The site on this target, the molybdopterin biosynthesis protein MoeB from Planctomycetota (possibly a single domain of it), posed a problem of mixed chemistry. Acidic and basic side chains lay close to hydrophobic patches and to short loops rich in alanine and glycine, so a binder had to accommodate charge, nonpolar surface and exposed backbone within a small area. The binder was a 121-residue nanobody.

Target sequence: MPDRMWNALTIAAVVIAANAGFAAEHTKDTLPQVKEALGNGKAVLVDVREKSEWNEGHLKQATLLPLSDLDSQIRSGAVAKSYAKDKVLYVHCAAGGRCLQAADSLKKAGYDVRPLAQGYDELVKNGFPVAK

Starting nanobody sequence: QVQLVESGGGLVQAGGSLRLSCAASGYTDSIEFIGWFRQAPGKEREGVAAMIPGISTTLYADSVKGRFTISRDKGKNTVYLQMDSLKPEDTATYYCAAELPRRSSGDGLQWGQGTQVTVSS

Predicted structure:
């Protein structure tokens, strides 16, 4: 039987392993700034959704880097082959949540990573072209 | 549709503890991200703690690391934020937010209504 102090400090749910850091907020860069940086080649757009989501529709300018594969692709050097360190990496997902973890991982790998609060549907609504 | 309802906020003295709850109902089988954000008056909303069930990862803002613990009760679809060693700068409205699989139905995360946490010195 847990005592009063342990009940106050003990949570019945399982605590998932602690992590080193968490990007506290999405980028403050505006969507016009994002479009300009993509257009002049100073940034790339990374979609961290899963392949099934990508197959249902994805942005023309994006490359797919599923969050589930991200850490392994960083460790293998595949990310370094795909993305130059001098590029800004704008990261999006479906709704702005998963991109925060992706940004944390890519920042630790040495990238200037800027997670977008806008998810796929909002980016389409704001004029980012959809791939055919 | 997912509905998120926060509870557990209140007034507490510095050094005290609170436990926030976020009850998720409706379409909850495949939440891709669920977490806590906070917004103090005159400041922008910031992430506090989050879980990504698909890769078994938890995230904490540096400002709360070691003091706050996020956890989940899968049986009740409830996410908790245990807040210990509270400081006046933790005063904010705390929001639960979730990312659904595939697409969101709106502009970004699905948000709860918020619960106020006030830490007095």
């Amino acid at each position: 039987m847990p005592d009063r102090m342990w009940n106050a400090l003990t949570i019945a749910a399982v605590v998932i392993a602690a992590n080193a850091g968490f990007a506290a907020e999405h980028t403050k860069d505006t969507l016009p700034q994002v479009k300009e940086a993509l257009g002049n080649g100073k940034a790339v757009l990374v979609d961290v959704r899963e392949k099934s989501e990508w197959n249902e529709g994805h942005l023309k300018q994006a490359t797919l880097l599923p969050l589930s594969d991200l850490d392994s692709q960083i460790r293998s050097g595949a990310v370094a082959k795909s993305y130059a360190k001098d590029k800004v990496l704008y990261v999006h997902c479906a709704a702005g949540g998963r991109c925060l973890q992706a940004a944390d991982s890519l920042k630790k790998a040495g990238y200037d990573v800027r997670p977008l609060a806008q998810g796929y549907d909002e980016l389409v609504k704001n004029g980012f072209p959809v791939a055919k | 549709q997912v509905q998120l309802v926060e509870s557990g906020g209140g007034l507490v003295q510095a050094g005290g503890s609170l436990r926030l709850s976020c009850a998720a109902s409706g379409y909850t089988d495949s939440i891709e991200f669920i977490g806590w954000f906070r917004q103090a008056p005159g400041k922008e909303r910031e992430g506090v703690a989050a879980m990504i069930p698909g890769i078994s990862t938890t995230l904490y803002a540096d400002s709360v690391k070691g003091r706050f613990t996020i956890s989940r009760d899968k049986g009740k679809n409830t996410v908790y934020l245990q807040m210990d060693s509270l400081k006046p700068e933790d005063t904010a409205t705390y929001y639960c937010a979730a990312e659904l699989p595939r697409r969101s139905s709106g502009d970004g995360l699905q948000w709860g209504q918020g619960t106020q946490v006030t830490v007095s010195s």

All structures and effects were computed, not measured, each effect coming from a comparison of predicted interfaces. Every mutant was built on and compared with the parent sequence, meaning the best design up to that point. Residues are numbered sequentially along each chain, not by an antibody scheme, and belong to the nanobody unless assigned to the target.

## Mutant 1: positions 101 and 102

With tyrosine in place of Pro101 and tryptophan in place of Arg102, both in CDR3, predicted affinity was far lower. Pro101 had only grazed target Glu53, whereas Arg102 had formed a salt bridge with target Glu56. The mutant could not be placed reliably on the target. Lost charge pairing, added bulk or a loop freed from proline's constraint could each have been responsible.

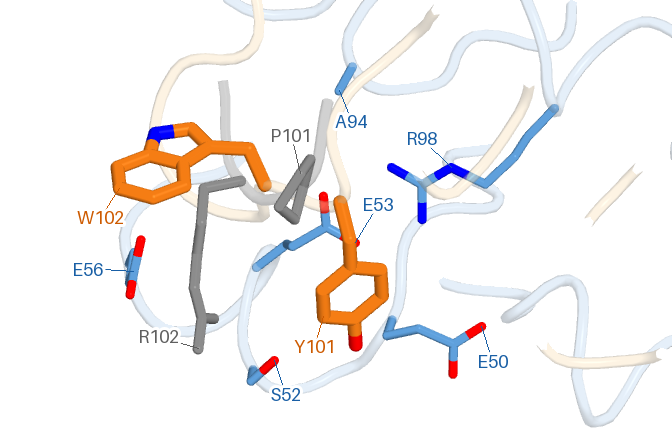
Tyr101 and Trp102 overlaid on the parent pose near target Glu53, Glu56 and Arg98, with old side chains in gray, new ones in orange and target residues in blue. Here and below, any dashes link polar atoms that lie close in one sampled model; some don't hold up in repeat predictions, and the text doesn't count them.

## Mutant 2: position 55

Methionine in place of Ile55, in CDR2, left predicted affinity essentially unchanged. Isoleucine had rested against target Leu67 and Ser68, while methionine only brushed Ser68. Elsewhere, Leu59 gained packing against target Asp104, which may have offset the loss. Ile55 was retained.

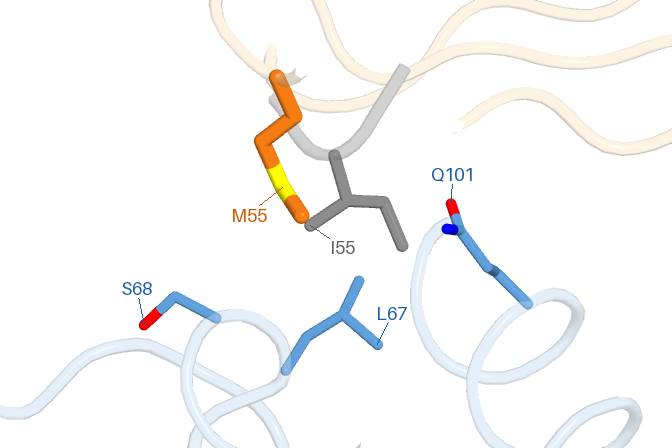
Methionine in place of Ile55, with target Leu67, Ser68 and Gln101.

## Mutant 3: positions 32 and 99

Arginine in place of Glu32 (CDR1), together with leucine in place of Glu99 (CDR3), was predicted to weaken binding greatly. Both glutamates had formed salt bridges with target Arg98. Glu99 had also lain along target residues Cys93 to Arg98, hydrogen bonding to their backbone. No dependable pose emerged, plausibly because leucine could not accept those bonds and the new arginine faced a like charge.

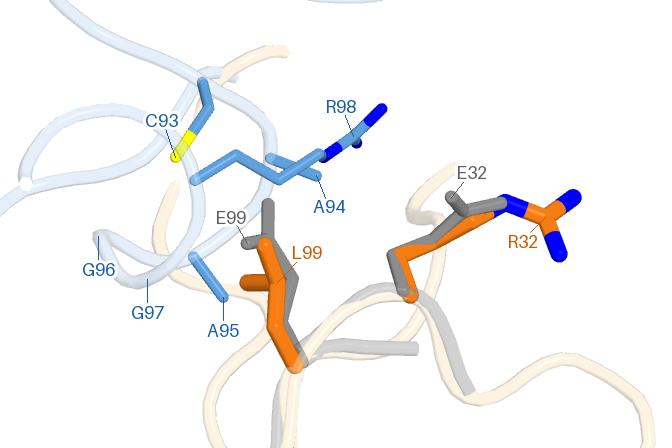
Arg32 and Leu99 overlaid on the parent pose beside target residues Cys93 to Arg98.

## Mutant 4: position 32

For glutamine in place of Glu32, the predicted effect was positive. The amide still lay against target Arg98, with a hydrogen bond replacing the salt bridge, and Arg102 switched its salt bridge from target Glu56 to Asp121. Because target Glu53 was also nearby, a neutral side chain may have kept the useful contact while avoiding repulsion. This mutant became the parent sequence.

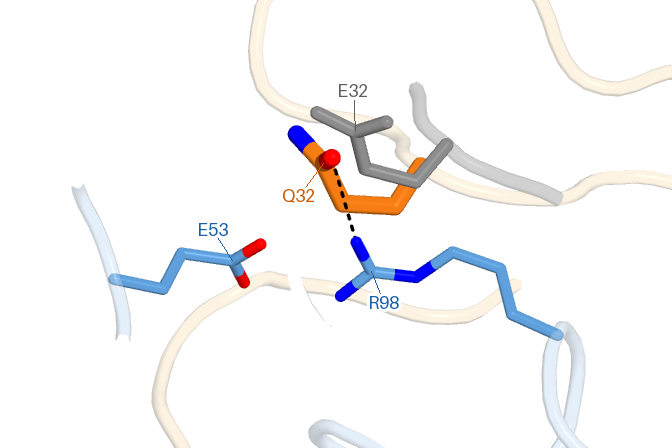
Glutamine in place of Glu32, with target Glu53 and Arg98.

## Mutant 5: position 105

The mutant with leucine in place of Ser105, in CDR3, scored below the parent sequence. Serine had lightly touched target Glu122 and Lys125, and leucine kept only the faint contact with Lys125. A backbone hydrogen bond between framework Gly47 and target Ala24 also disappeared. These charged neighbors probably offered little to a hydrophobic side chain.

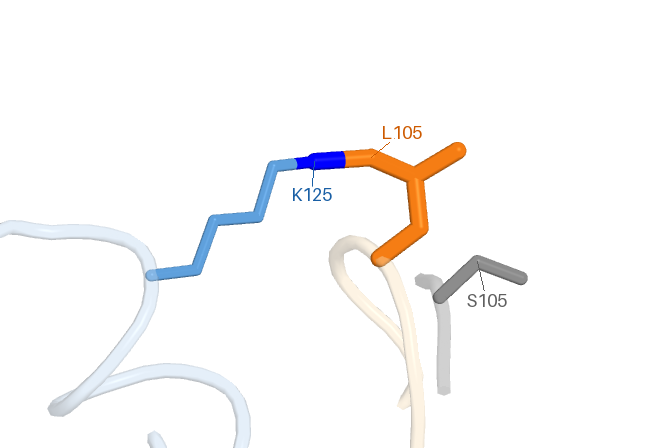
Leucine in place of Ser105, with target Lys125.

## Mutant 6: position 109

Arginine in place of Leu109, in CDR3, was expected to hurt binding severely. Leu109 had packed against target Ala95, and the two residues had shared a backbone hydrogen bond. Arginine could in principle make the same bond, so the lack of a reliable pose suggested that its long, charged side chain was poorly suited to this largely nonpolar spot.

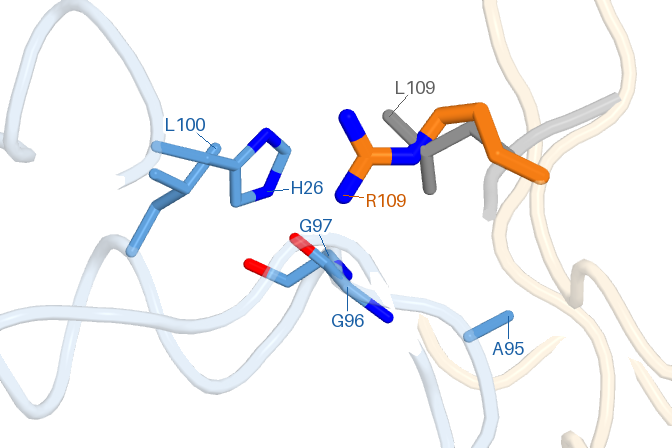
Arg109 overlaid on the parent pose near target His26, Ala95, Gly96 and Leu100.

## Mutant 7: position 103

Predicted affinity was lower with tyrosine in place of Arg103, in CDR3. In the parent sequence, this position made a backbone hydrogen bond with target Asp121, which tyrosine only skimmed. The aromatic ring found no packing in exchange, although the contacts did not establish whether the lost bond caused the decline.

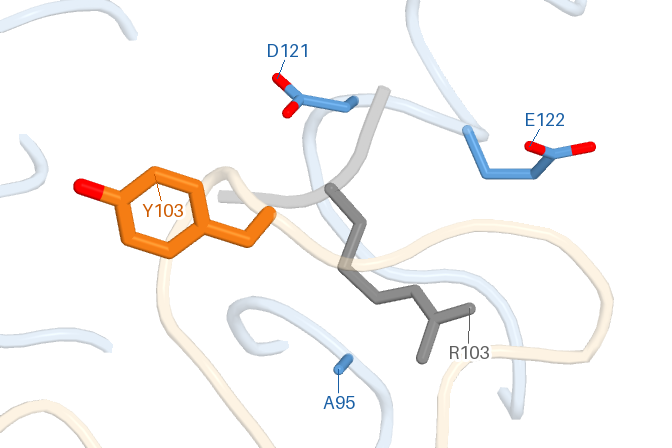
Tyrosine in place of Arg103, with target Ala95, Asp121 and Glu122.

## Mutant 8: position 108

Tryptophan in place of Gly108, in CDR3, had a strongly negative predicted effect. The glycine had sat at the edge of contact with target Ala95, Ala117 and Glu122, and the mutant had no well-defined pose. There may have been no room for an indole ring, or the loop may have needed a backbone conformation readily available only to glycine.

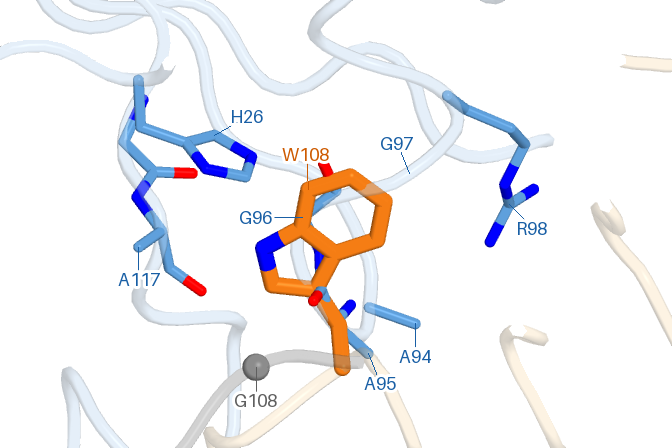
Trp108 overlaid on the parent pose near target Ala95, Gly96, Leu116 and Ala117.

## Mutant 9: positions 50 and 99

A mutant combining phenylalanine in place of Ala50 (CDR2) with tyrosine in place of Glu99 scored far below the parent sequence. Ala50 had made no consistent target contact, whereas Glu99 had engaged both the backbone around target Ala95 and the charge of target Arg98. The complex could not be modelled with confidence. Loss of the carboxylate was the likelier cause, but crowding by Phe50 could not be excluded.

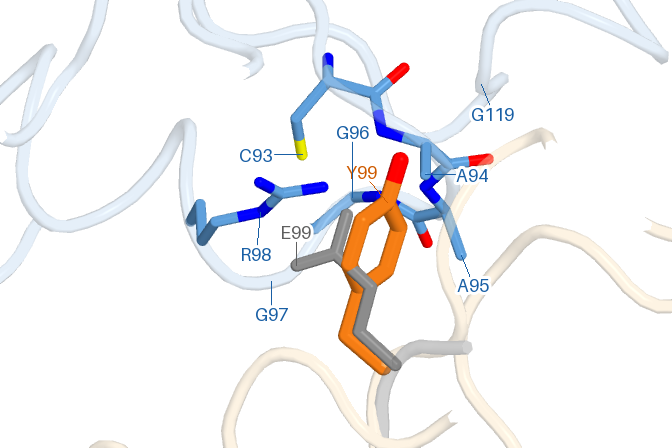
Tyr99 overlaid on the parent pose beside target residues Cys93 to Arg98.

## Mutant 10: positions 33 and 105

With serine in place of Phe33 (CDR1) and tyrosine in place of Ser105, binding was predicted to weaken sharply. The phenyl ring had covered target Gly97 and Arg98, a surface that serine was presumably too small to reach. Tyrosine meanwhile added bulk where Ser105 had made only glancing contacts. No reliable pose was obtained, and the two effects could not be separated.

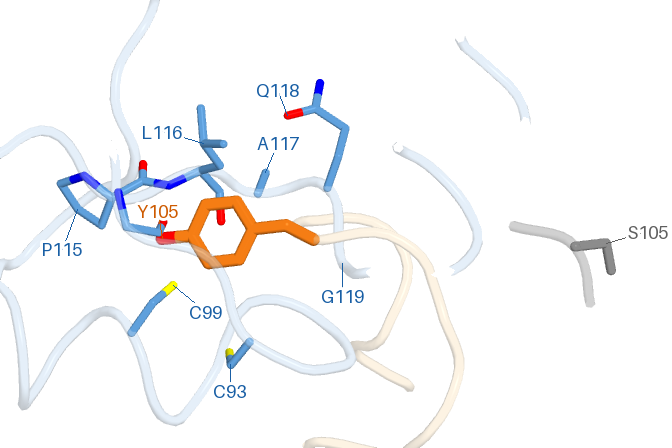
Tyr105 overlaid on the parent pose near target Leu116, Ala117, Gln118 and Gly119.

## Mutant 11: positions 32 and 50

Glutamate in place of Gln32, paired with glutamine in place of Ala50, was expected to hurt binding. Glu32 recovered its salt bridge with target Arg98, and Gln50 packed against target Phe22 and hydrogen bonded to target Gln101. However, Arg102 moved from target Asp121 back to Glu56, and Gly47 lost its backbone bond to target Ala24. The new contacts thus gave no net benefit, though the part played by Gln50 was unresolved.

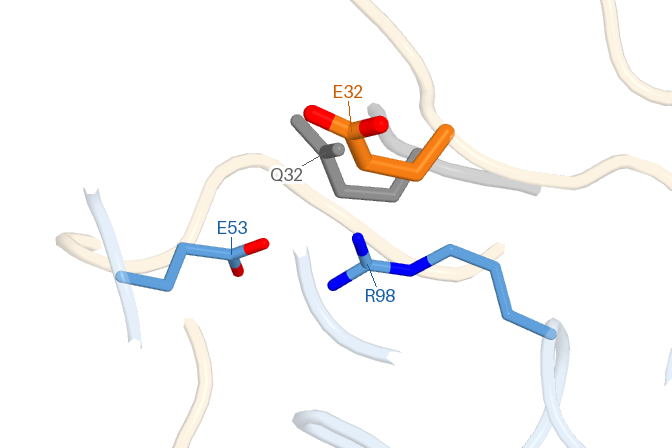
Glutamate in place of Gln32, with target Glu53 and Arg98.

## Mutant 12: position 108

Leucine in place of Gly108 gave a much lower predicted affinity. As with tryptophan, the light contacts with target Ala95, Ala117 and Glu122 gave way to an uncertain pose. The same result from a smaller, aliphatic side chain supported the inference that this position needed glycine's small size or conformational freedom.

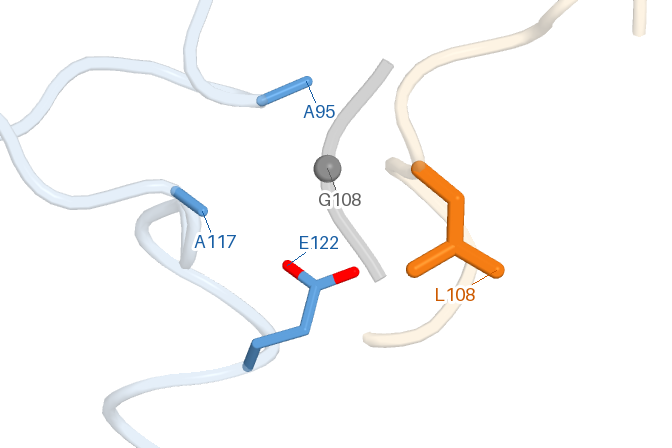
Leu108 overlaid on the parent pose near target Ala95, Ala117 and Glu122.

## Mutant 13: positions 33 and 103

Tryptophan in place of Phe33, together with proline in place of Arg103, was predicted to strengthen binding. Trp33 kept the packing against target Gly97 and Arg98 and extended it to target Gln101, adding a hydrogen bond that phenylalanine could not make. Pro103 gave up the bond to target Asp121 and settled against target Ala95.

The pose also shifted. Framework Glu46 now packed against target Gly21 and hydrogen bonded to its backbone, while Gly47 exchanged its backbone partner from target Ala24 to Phe22. Neither mutation was tested alone, so the gain belonged to the pair, and both entered the parent sequence.

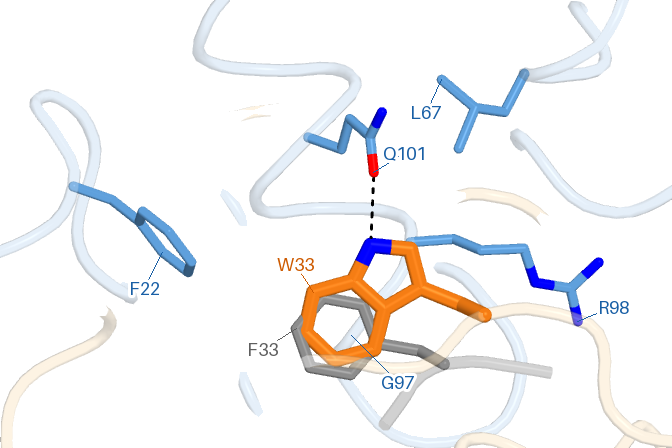
Tryptophan in place of Phe33, with target Gly97, Arg98 and Gln101.

## Mutant 14: position 32

The predicted effect of glutamate in place of Gln32, this time alone, was negative. Glutamine had simply packed against target Arg98. Glutamate added a salt bridge to that residue but also brought its charge close to target Glu53. Repulsion probably outweighed the ion pair, in agreement with the earlier comparisons at this position.

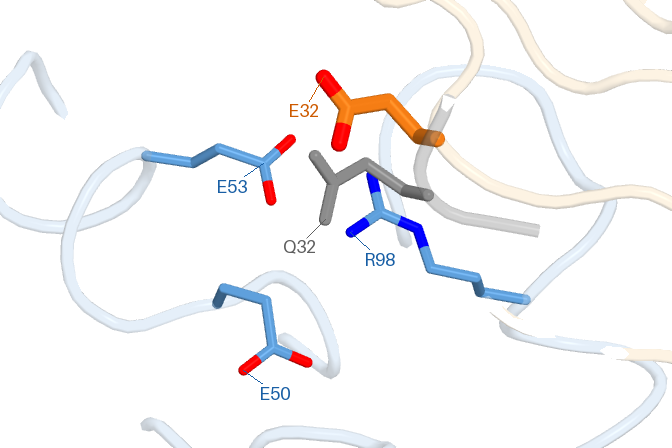
Glutamate in place of Gln32, with target Glu50, Glu53 and Arg98.

## Mutant 15: position 52

With histidine in place of Ile52, in CDR2, the design scored far below the parent sequence. Isoleucine had made a hydrophobic contact with target Leu67, and no convincing pose was found without it. A flat, polar imidazole was probably a poor substitute for a branched aliphatic group against leucine.

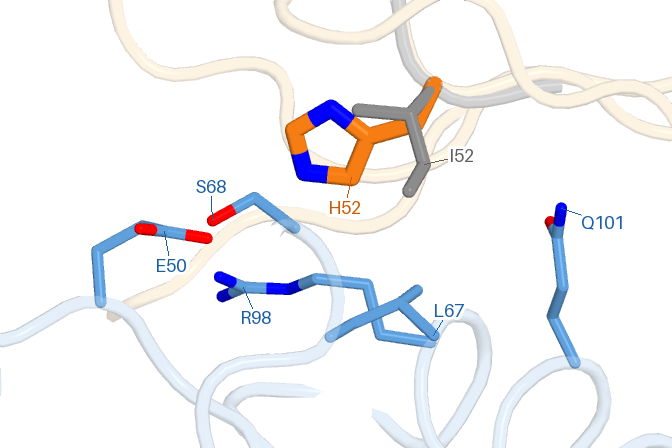
His52 overlaid on the parent pose near target Leu67, Ser68 and Gln101.

## Mutant 16: position 100

Phenylalanine in place of Leu100, in CDR3, lowered predicted affinity. Leucine had made marginal contact with target Ala94, and phenylalanine made equally marginal contact with target Ala95. These contacts did not explain the result, but the pose shifted, so the ring may have acted indirectly through the shape of the loop.

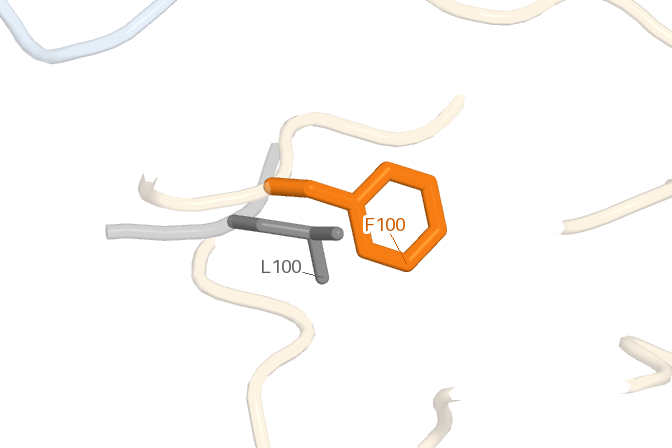
Phenylalanine in place of Leu100, with no target residue near enough to be drawn.

## Mutant 17: position 57

Serine in place of Thr57, in CDR2, was expected to help binding. Threonine had scarcely reached target Gln101, whereas serine engaged it through both backbone and side-chain hydrogen bonding. Trp33 also gained a bond to the backbone of target Gly97 and packing against target Leu100, and Gly47 gained a backbone bond with target Glu25. Removing the methyl group may have allowed a closer approach while preserving the hydroxyl. The mutation was carried forward.

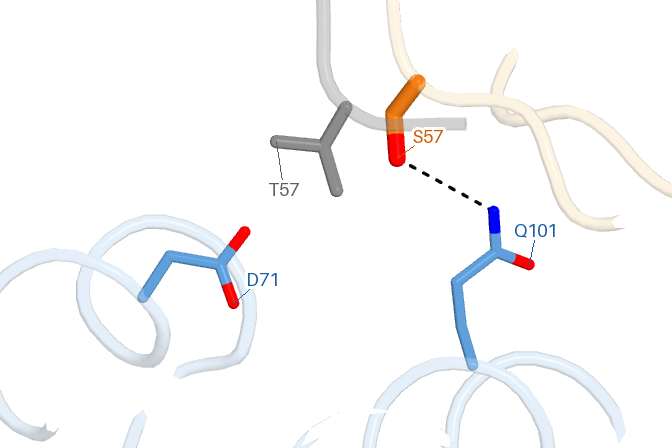
Serine in place of Thr57, with target Asp71 and Gln101.

## Mutant 18: position 99

For methionine in place of Glu99, predicted affinity was far lower. Glutamate had hydrogen bonded to the backbone of target Ala94, Ala95, Gly97 and Arg98 and paired with the Arg98 side chain. Methionine offered similar reach without the charge, and its pose could not be assigned with confidence. This isolated change indicated that the carboxylate mattered, and that its loss could have sufficed to explain the leucine and tyrosine double mutants.

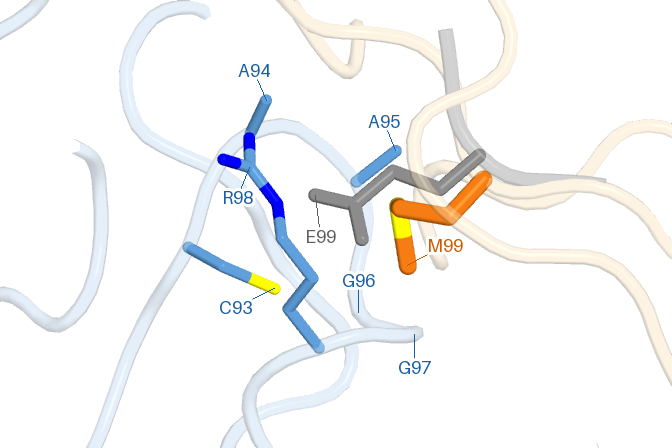
Met99 overlaid on the parent pose beside target residues Cys93 to Arg98.

## Final design and preferences of the site

The best design was mutant 17, which differed from the start by Gln32, Trp33, Ser57 and Pro103. It scored far above the starting nanobody, and its interface was predicted with confidence.

Final nanobody sequence: QVQLVESGGGLVQAGGSLRLSCAASGYTDSIQWIGWFRQAPGKEREGVAAMIPGISSTLYADSVKGRFTISRDKGKNTVYLQMDSLKPEDTATYYCAAELPRPSSGDGLQWGQGTQVTVSS

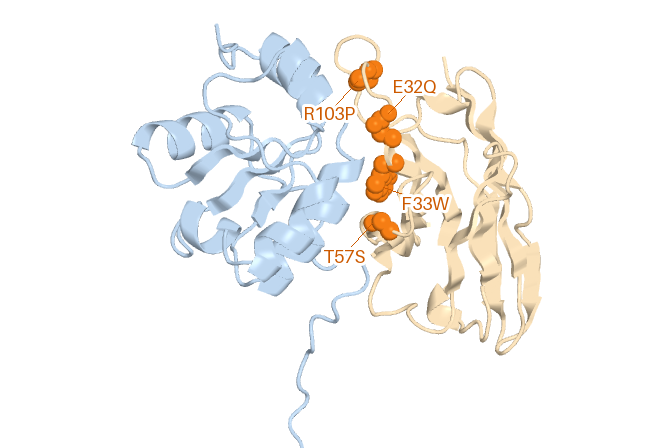
The final complex, with the target in pale blue, the nanobody in pale orange and the side chains that differ from the start as orange spheres.

The predictions favored an interface centered on a carboxylate at position 99, hydrogen bonded to the target backbone between Ala94 and Arg98 and paired with the Arg98 side chain. Beside it, they favored neutral glutamine at 32 and an aromatic ring at 33, with tryptophan covering target Gly97, Arg98 and Leu100 and bonding to target Gln101. Tryptophan was supported only jointly with Pro103.

Around this center, the preferred residues were a small hydroxyl side chain at 57 for target Gln101, aliphatic Ile52 and Leu109 against target Leu67 and Ala95, and glycine at 108. Arg102 paired with target Glu56 and Asp121, and Phe37 and Leu59 packed against target Leu100, although none of these was varied alone.

The predictions disfavored replacing Glu99 with an uncharged residue, placing an acid at 32 near target Glu53, and putting histidine at 52 or arginine at 109. Larger hydrophobic residues at the lightly contacting CDR3 positions 100, 105 and 108, and tyrosine at 103, were also expected to weaken binding.